# Side-chain replacements in a minibinder against an Asgard K Homology domain-containing protein

Target, a K Homology domain-containing protein from the Asgard group (possibly a single domain of it): MHFQETVRVPMERVGVIVGRNGRVRKRIEELTNTKIEVDSEGTVTIRSPEDSDDPVLAWRARDIIRAMARGFSPKNALTLIDEDARLVVVSLREIVGPSPNQLKRVAGRIIGERGRTRRVIERTTETKISVYGKTVSLIGFDPGLQYAHKAVDMLIGGAPHNAVYAMLERARRQMTRLEAELWEDTDL

Starting binder, 63 residues: MSRRKRIKRLISYLAFWLIENGIDYDSLTPEDYEEIRKFIQSSDDNSFQDFDEFLKELFKNYR

Co-folded model of the target and the binder:
């Protein structure tokens, strides 16, 4: 069976997706056993070998490219190779409408002063967050990813930052206490 | 994924799971911790779905 996926990416992100000397594209192809072509209009085509019966790796390649299109670095996007990792893309425009002022305000709430809010969410939930154009995108593992998504939804909905921080701080404190009770150092 | 990284993810899963299910961290017994520790430190490749089912069973009487 032969699988093909297409992804439209912003032209300004094509260089990141291909990488210097095609290095990023080649790395994705190697990890996912796919062939990736990028046309002059920003359409990325992902093909699996004809003898592939499993489209999962082509879907991984698609998600990696989608992540870079939404502002993630190649390093962060490549974490999507892990079968448990997920990409979530939240359209700010669909939630708050087309108002440029509301889009800027909501994006600003998610990033926070000097990036503090985004950093707190990322560290507490072990996720990566990209605010790019009219989207907020997240990479991570459940349930941390679900909590990061909840934090983002709370901020979009206008929740006070202290309510978001309190929720995340409680989760952080519980993680610290549980690590102390459950962790045995198994490093070799 | 390394065993250390997997264990950290399971502990993070538990922390969020307890909050989501309204279970007070201070209500966990030493027996609860022992059962959870056994699950987490198993050499098996346990999924988050397996851990979720384990937690639901372990804490079924807390609600």
């Amino acid at each position: 069976m032969h699988f093909q996926e297409t992804v439209r990416v912003p032209m300004e992100r094509v260089g990141v997706i291909v990488g210097r000397n095609g290095r990023v594209r080649k790395r994705i192809e190697e990890l996912t056993n796919t062939k990736i072509e990028v046309d002059s209009e920003g359409t990325v085509t992902i093909r699996s070998p004809e003898d592939s019966d499993d489209p999962v790796l082509a879907w991984r390649a698609r998600d990696i490219i989608r992540a870079m299109a939404r502002g993630f670095s190649p390093k962060n996007a490549l974490t999507l190779i892990d079968e448990d990792a997920r990409l979530v893309v939240v359209s700010l425009r669909e939630i708050v409408g087309p108002s440029p002022n509301q889009l800027k305000r909501v994006a600003g709430r998610i990033i926070g002063e000097r990036g503090r809010t985004r950093r707190v969410i990322e560290r507490t939930t072990e996720t990566k967050i990209s605010v790019y154009g009219k989207t907020v995108s997240l990479i991570g593992f459940d349930p941390g990813l679900q909590y990061a998504h909840k934090a983002v939804d709370m901020l979009i909905g206008g929740a006070p930052h202290n309510a978001v921080y309190a929720m995340l701080e409680r989760a952080r404190r519980q993680m610290t206490r549980l690590e102390a009770e459950l962790w045995e150092d198994t490093d070799l | 994924m390394s065993r250390r990284k997997r264990i950290k993810r399971l502990i993070s899963y538990l922390a969020f799971w307890l909050i989501e299910n309204g279970i007070d961290y201070d209500s966990l017994t030493p027996e609860d911790y022992e059962e959870i520790r056994k699950f987490i430190q198993s050499s098996d490749d346990n999924s988050f779905q397996d851990f979720d089912e384990f937690l639901k069973e372990l804490f079924k009487n807390y609600r």

The site was largely helical. The binder's first helix lay across target Pro143, Tyr147 and the stretch from Arg170 to Trp183, while its second helix met target Glu181 and Leu182. All structures and binding outcomes described here were computed rather than measured. At each step, a script made replacements in the baseline, the best design so far. Residues numbered above 63 always belong to the target, and the rest to the binder.

## Step 1. Ile19Trp and Gln41Ser

Binder Ile19 rested against target Arg170, Ala171 and Gln174, and Gln41 hydrogen-bonded to the backbone of target Leu182. The predicted effect of Ile19Trp with Gln41Ser on affinity was detrimental. The variant could not be placed reliably on the target. The indole may have been too bulky, although the two replacements were not separated.

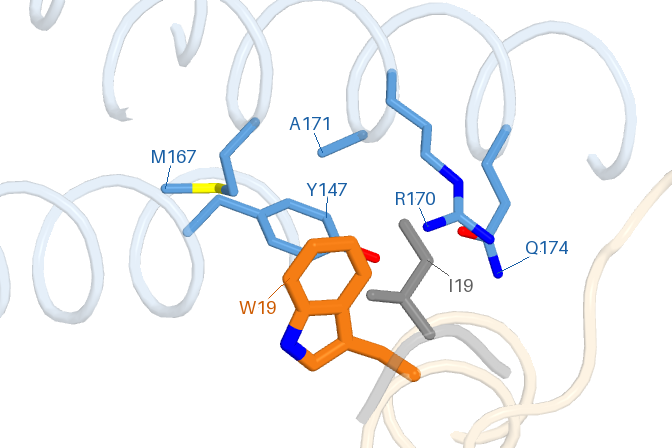
Ile19Trp, with the old side chain in gray, the new one in orange and target residues, including Arg170, Ala171 and Gln174, in blue. Here and below, any dashes link polar atoms that lie close in one sampled model; only those that persist from model to model count as bonds in the text.

## Step 2. Arg4Gln and Phe16Tyr

Binder Arg4 touched target Trp183, while Phe16 sat among target Thr124, Thr125, Pro143, Gly144, Tyr147, Ala171 and Met175. With Arg4Gln and Phe16Tyr present, the binder's hold was expected to loosen. No dependable binding mode emerged. Burying a hydroxyl in the Phe16 pocket could have been costly, but Arg4Gln may also have contributed.

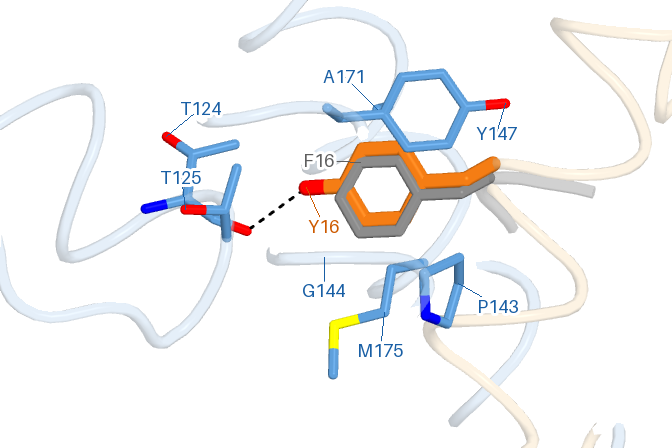
Phe16Tyr among target Thr124, Thr125, Pro143, Tyr147 and Met175.

## Step 3. Ile19Val and Phe48Met

Binder Ile19 contacted the target helix around Ala171, and Phe48, in the third helix, grazed target Phe141 and Asp142. Together, Ile19Val and Phe48Met reduced predicted affinity. Neither new residue kept a steady contact, and binder Arg9, Tyr13 and Ala15 each lost some packing. This suggested a shift of the first helix.

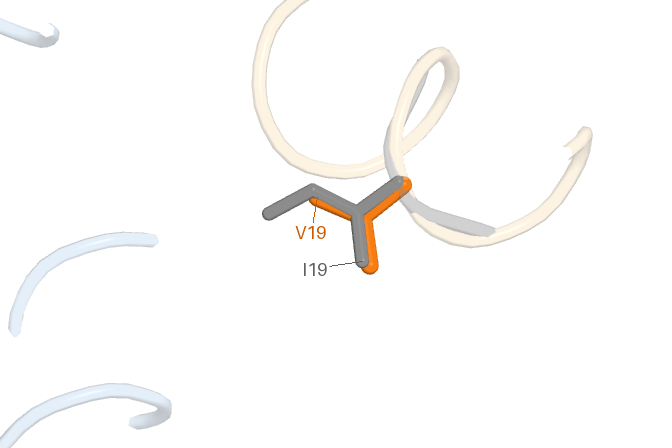
Ile19Val, with the old binder laid onto the new pose and no target residue near enough to draw.

## Step 4. Tyr25Phe

Binder Tyr25, in the loop after the first helix, lay against target Gln174, Arg177 and Leu178. The Tyr25Phe variant was predicted to bind about as well as the baseline and was not kept. Phe25 retained Gln174 and Leu178, while some contacts elsewhere lapsed, including the salt bridge from binder Arg9 to target Asp82. The hydroxyl appeared dispensable.

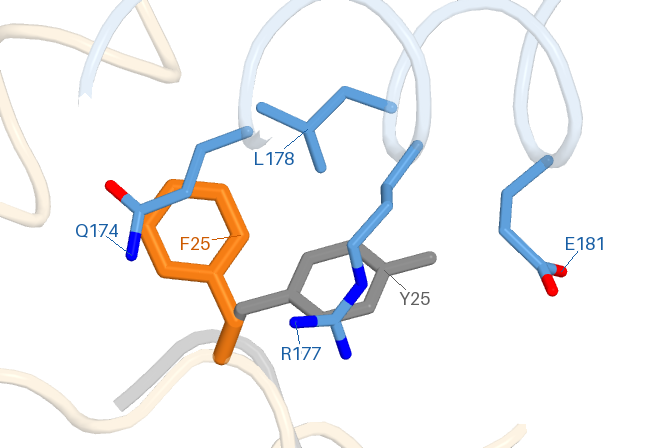
Tyr25Phe beside target Gln174, Arg177, Leu178 and Glu181.

## Step 5. Gln41Ile

From the second helix, binder Gln41 hydrogen-bonded to the backbone of target Leu182. In computed binding, Gln41Ile against the baseline was a tie, and the baseline stood. Ile41 made no lasting contact, so the hydrogen bond probably contributed little.

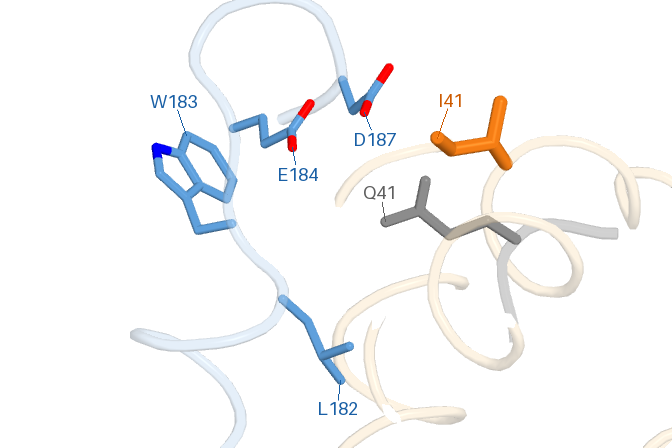
Gln41Ile near target Leu182, Trp183, Glu184 and Asp187.

## Step 6. Tyr25Lys

The ring of binder Tyr25 covered target Gln174, Arg177 and Leu178. No effect on affinity was expected from Tyr25Lys, which was set aside. Lys25 touched Gln174 and Arg177 but lost Leu178 and brought like charges together at Arg177. Its methylene chain may have stood in for part of the ring.

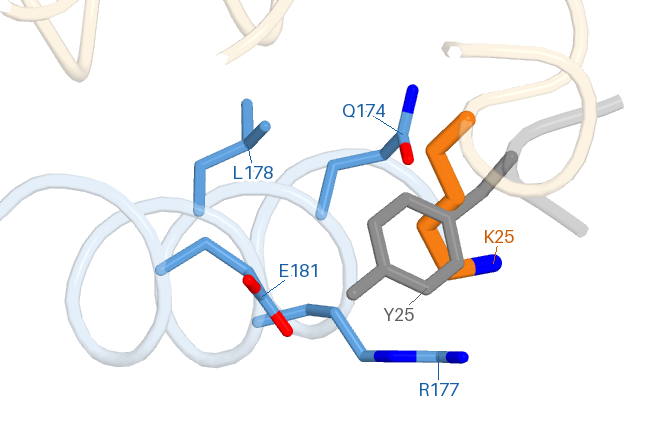
Tyr25Lys beside target Gln174, Arg177, Leu178 and Glu181.

## Step 7. Ile19Arg

Binder Ile19 presented a branched, nonpolar surface to target Arg170, Ala171 and Gln174. With Ile19Arg in place, the binder's grip was predicted to weaken. The modelled complex was too uncertain to assign contacts. A long cationic side chain plausibly fitted poorly against Ala171 and was repelled by Arg170.

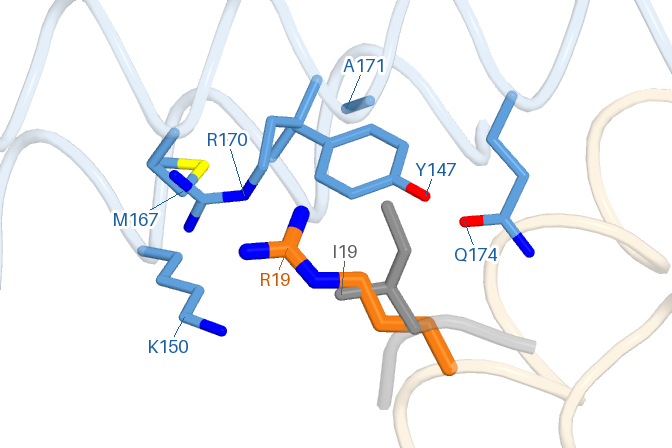
Ile19Arg with target Lys150, Arg170, Ala171 and Gln174.

## Step 8. Ile11Trp and Ala15Leu

Binder Ile11 nestled against target Leu178, Glu179, Leu182 and Trp183, and Ala15, a turn further along, faced target Gln174 and Met175. Ile11Trp with Ala15Leu greatly reduced predicted affinity. No credible bound arrangement was found. Enlarging both residues probably held the helix away from the target, though the share of each was unknown.

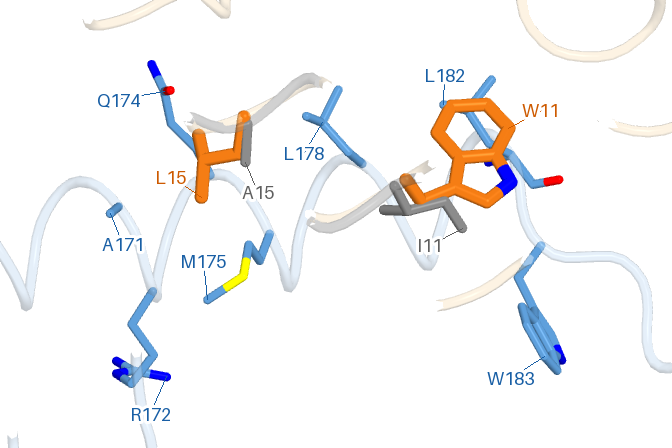
Ile11Trp and Ala15Leu, laid onto the earlier design's pose, with target Gln174, Met175, Leu178, Leu182 and Trp183.

## Step 9. Arg4Lys and Gln41Met

Binder Arg4 leaned on target Trp183, and Gln41 bonded to the backbone of target Leu182. The variant carrying Arg4Lys and Gln41Met was expected to bind about as avidly as the baseline and was not adopted. Both new side chains touched Trp183, while binder Phe16 lost target Met175. This end of the interface seemed tolerant of flexible side chains.

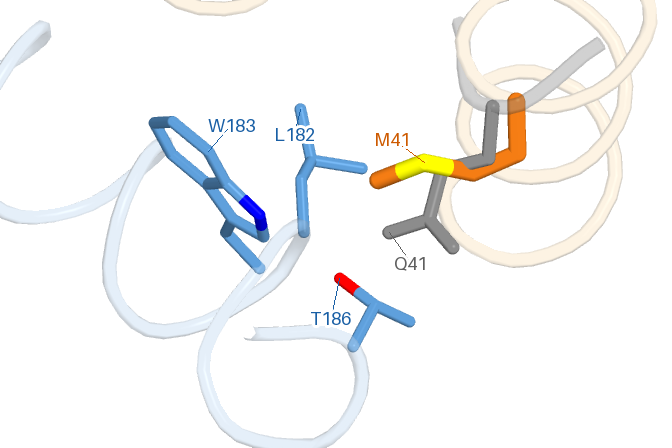
Gln41Met, with the old binder laid onto the new pose, near target Leu182, Trp183 and Thr186.

## Step 10. Phe16Ile and Arg37Gln

Binder Phe16 filled the pocket beside target Tyr147, and Arg37 hydrogen-bonded to the backbone of target Glu181. Against Phe16Ile with Arg37Gln, the predicted advantage went to the baseline. Ile16 reached only target Gln146 and Tyr147, and Gln37 bonded to the Leu182 backbone. Binder Ser12 gained packing against Met175, but Glu20 lost its hydrogen bond to Tyr147. An underfilled pocket was a likely cause, although it was not isolated.

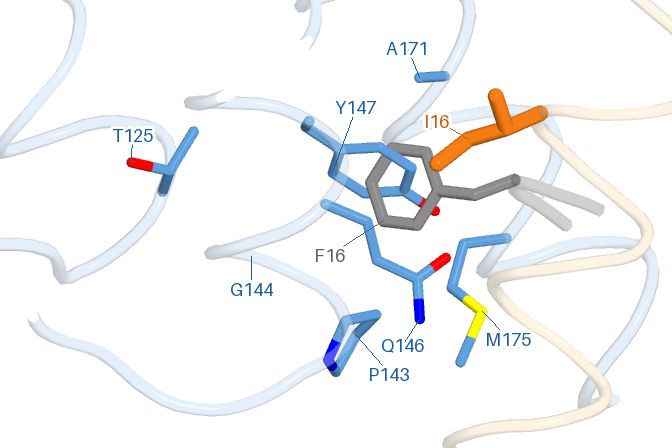
Phe16Ile among target Thr125, Pro143, Gln146, Tyr147 and Met175.

## Step 11. Ala15Met

The methyl group of binder Ala15 sat against target Gln174 and Met175. The computed effect of Ala15Met on affinity was unfavorable. The variant had no well-defined position on the target. Consistent with step 8, there seemed to be little room for a larger residue here.

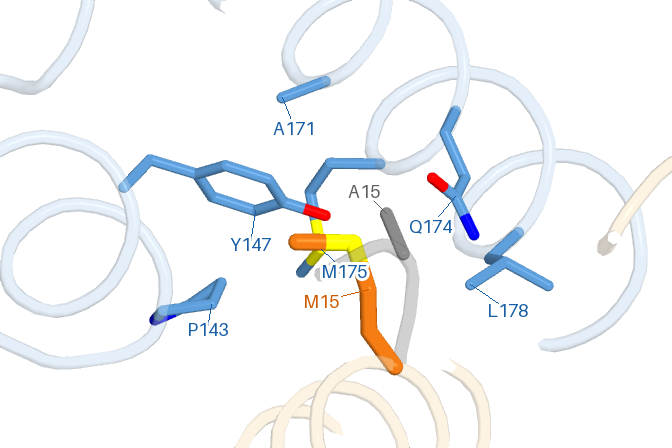
Ala15Met facing target Ala171, Gln174, Met175 and Leu178.

## Step 12. Phe48Met

Binder Phe48 only brushed target Phe141 and Asp142. With Phe48Met alone, the binder's hold was expected to stay about the same, and the baseline was retained. Met48 met target Asp84 through packing and a backbone hydrogen bond, while binder Ile19 lost Arg170. This neutral result pointed to Ile19Val as the likelier liability in step 3.

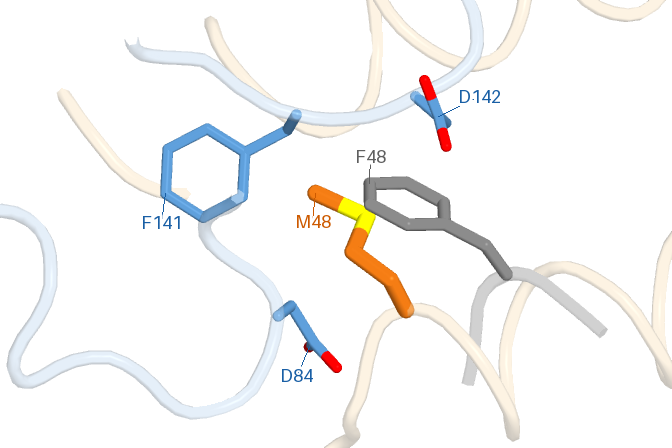
Phe48Met near target Asp84, Phe141 and Asp142.

## Step 13. Ser12Met and Tyr13Phe

In the first helix, binder Ser12 scarcely reached target Met175, and Tyr13 lay on target Asp142 and Pro143. Ser12Met with Tyr13Phe enhanced predicted affinity, and the variant became the baseline.

Met12 spanned target Thr125, Glu126, Pro143 and Met175, while Phe13 kept Pro143. Among other shifts, binder Glu20 gained a salt bridge to target Lys150, Arg9 lost its bridge to Asp82, and Phe16 released Pro143 and Gly144. Methionine plausibly filled a partly nonpolar space that serine had left open, but neither replacement was tested alone.

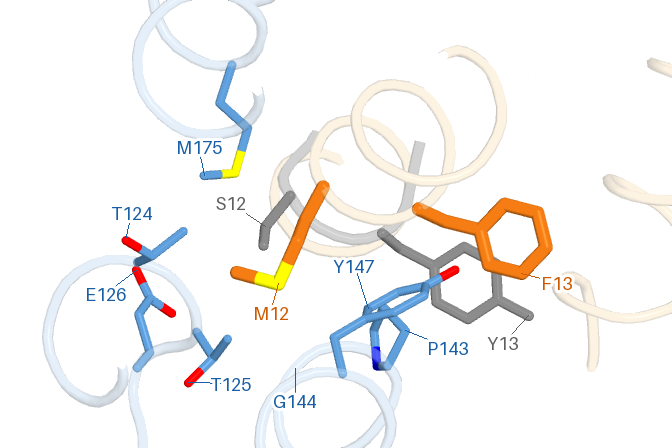
Ser12Met and Tyr13Phe with target Thr125, Glu126, Pro143 and Met175.

## Step 14. Ile11Leu and Tyr25Phe

Binder Ile11 engaged target Leu178, Glu179, Leu182 and Trp183, and Tyr25 met target Gln174, Arg177 and Leu178. The variant with Ile11Leu and Tyr25Phe was predicted to bind less avidly than the baseline. Phe25 preserved the loop's contacts, whereas Leu11 kept only Glu179. Because Tyr25Phe had been neutral on the earlier baseline, the altered branching at position 11 was the probable cause.

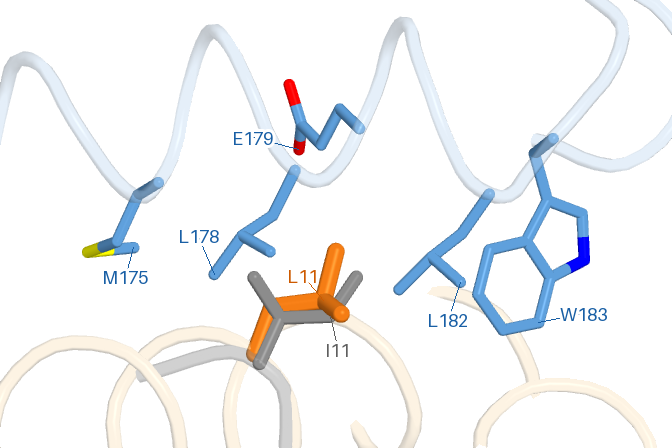
Ile11Leu against target Leu178, Glu179, Leu182 and Trp183.

## Step 15. Lys8Leu and Arg37Glu

Binder Lys8 touched target Trp183, while Arg37 bonded to the backbone of target Glu181 and rested on Leu182. Modelled binding favored the baseline over Lys8Leu with Arg37Glu. Leu8 contacted Glu179 and Trp183, but Glu37 only skimmed Leu182. Glutamate cannot donate the lost hydrogen bond and may have been repelled by this acidic stretch, though Lys8Leu could not be excluded as a cause.

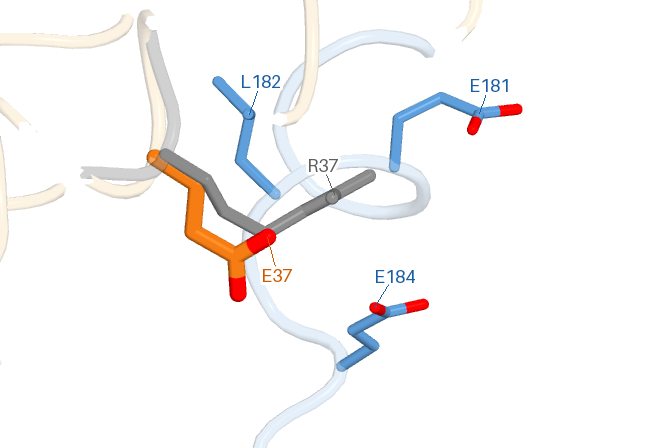
Arg37Glu near target Glu181, Leu182 and Glu184.

## Step 16. Met1Phe and Leu14Lys

The binder's terminal Met1 made glancing contact with target Asp84, and Leu14, in the first helix, adjoined target Leu178. The predicted effect of Met1Phe with Leu14Lys was strongly detrimental. No trustworthy complex was obtained. A charge introduced into nonpolar packing seemed the likelier explanation, but the replacements were made only together.

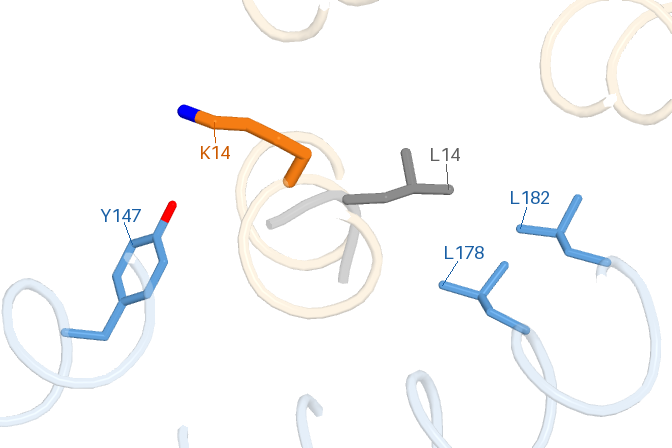
Leu14Lys, laid onto the earlier design's pose, with target Tyr147, Leu178 and Leu182.

## Step 17. Tyr25Leu

Binder Tyr25 still lay across target Gln174, Arg177 and Leu178. With Tyr25Leu present, the binder's hold was predicted to tighten, and the replacement was carried forward. Leu25 touched the same residues, so the contacts did not explain the gain. A compact aliphatic group may have fitted better than either aromatic ring or lysine.

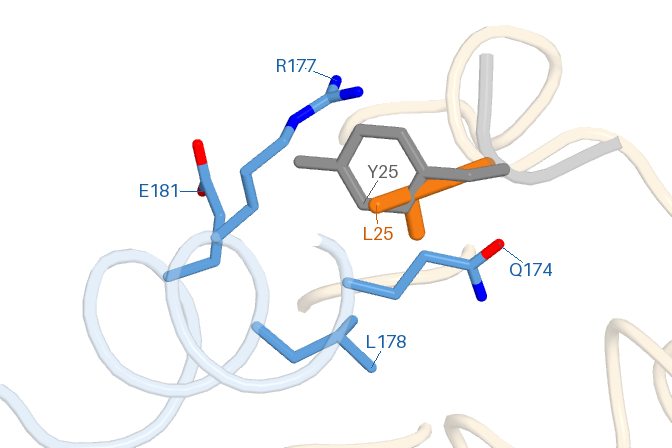
Tyr25Leu beside target Gln174, Arg177, Leu178 and Glu181.

## Step 18. Pro30Gln

Binder Pro30, in the second helix, had no persistent contact with the target. Pro30Gln was neutral with respect to predicted affinity and was not retained. Gln30 just reached target Glu181, presumably too lightly to matter.

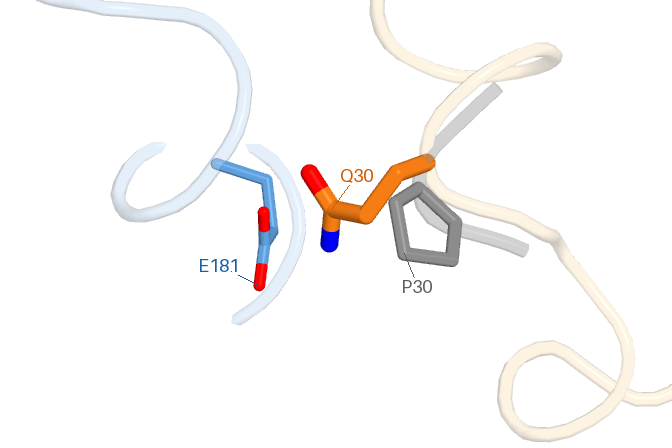
Pro30Gln near target Glu181.

## The final design and the target's preferences

The best design combined Ser12Met, Tyr13Phe and Tyr25Leu. It was predicted to bind far better than the starting design, and its interface was modelled with confidence.

Final binder: MSRRKRIKRLIMFLAFWLIENGIDLDSLTPEDYEEIRKFIQSSDDNSFQDFDEFLKELFKNYR

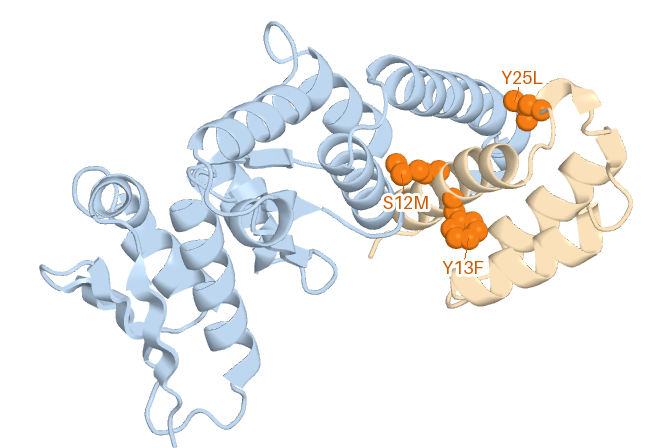
The whole final complex, with the target in pale blue, the binder in pale orange and the Ser12Met, Tyr13Phe and Tyr25Leu side chains as orange spheres.

The predictions favored a closely fitted, nonpolar face on the binder's first helix: Ile11 and Leu14 against target Leu178, a small Ala15 against Gln174 and Met175, Phe16 beside Tyr147, and Ile19 over Ala171. They also favored Met12 paired with Phe13 around target Pro143, and leucine at loop position 25. Polar contacts flanked this core, with binder Glu20 and Asp26 bridging to target Lys150 and Arg177, and Arg37 bonding to the Glu181 backbone. Binder positions 30, 41 and 48 tolerated the single replacements tried.

The predictions argued most directly against added bulk at position 15 and arginine at 19. On the weaker evidence of paired replacements, they also disfavored resizing Ile19, reshaping Ile11 or Phe16, placing a charge at 14, and putting an acidic residue at 37.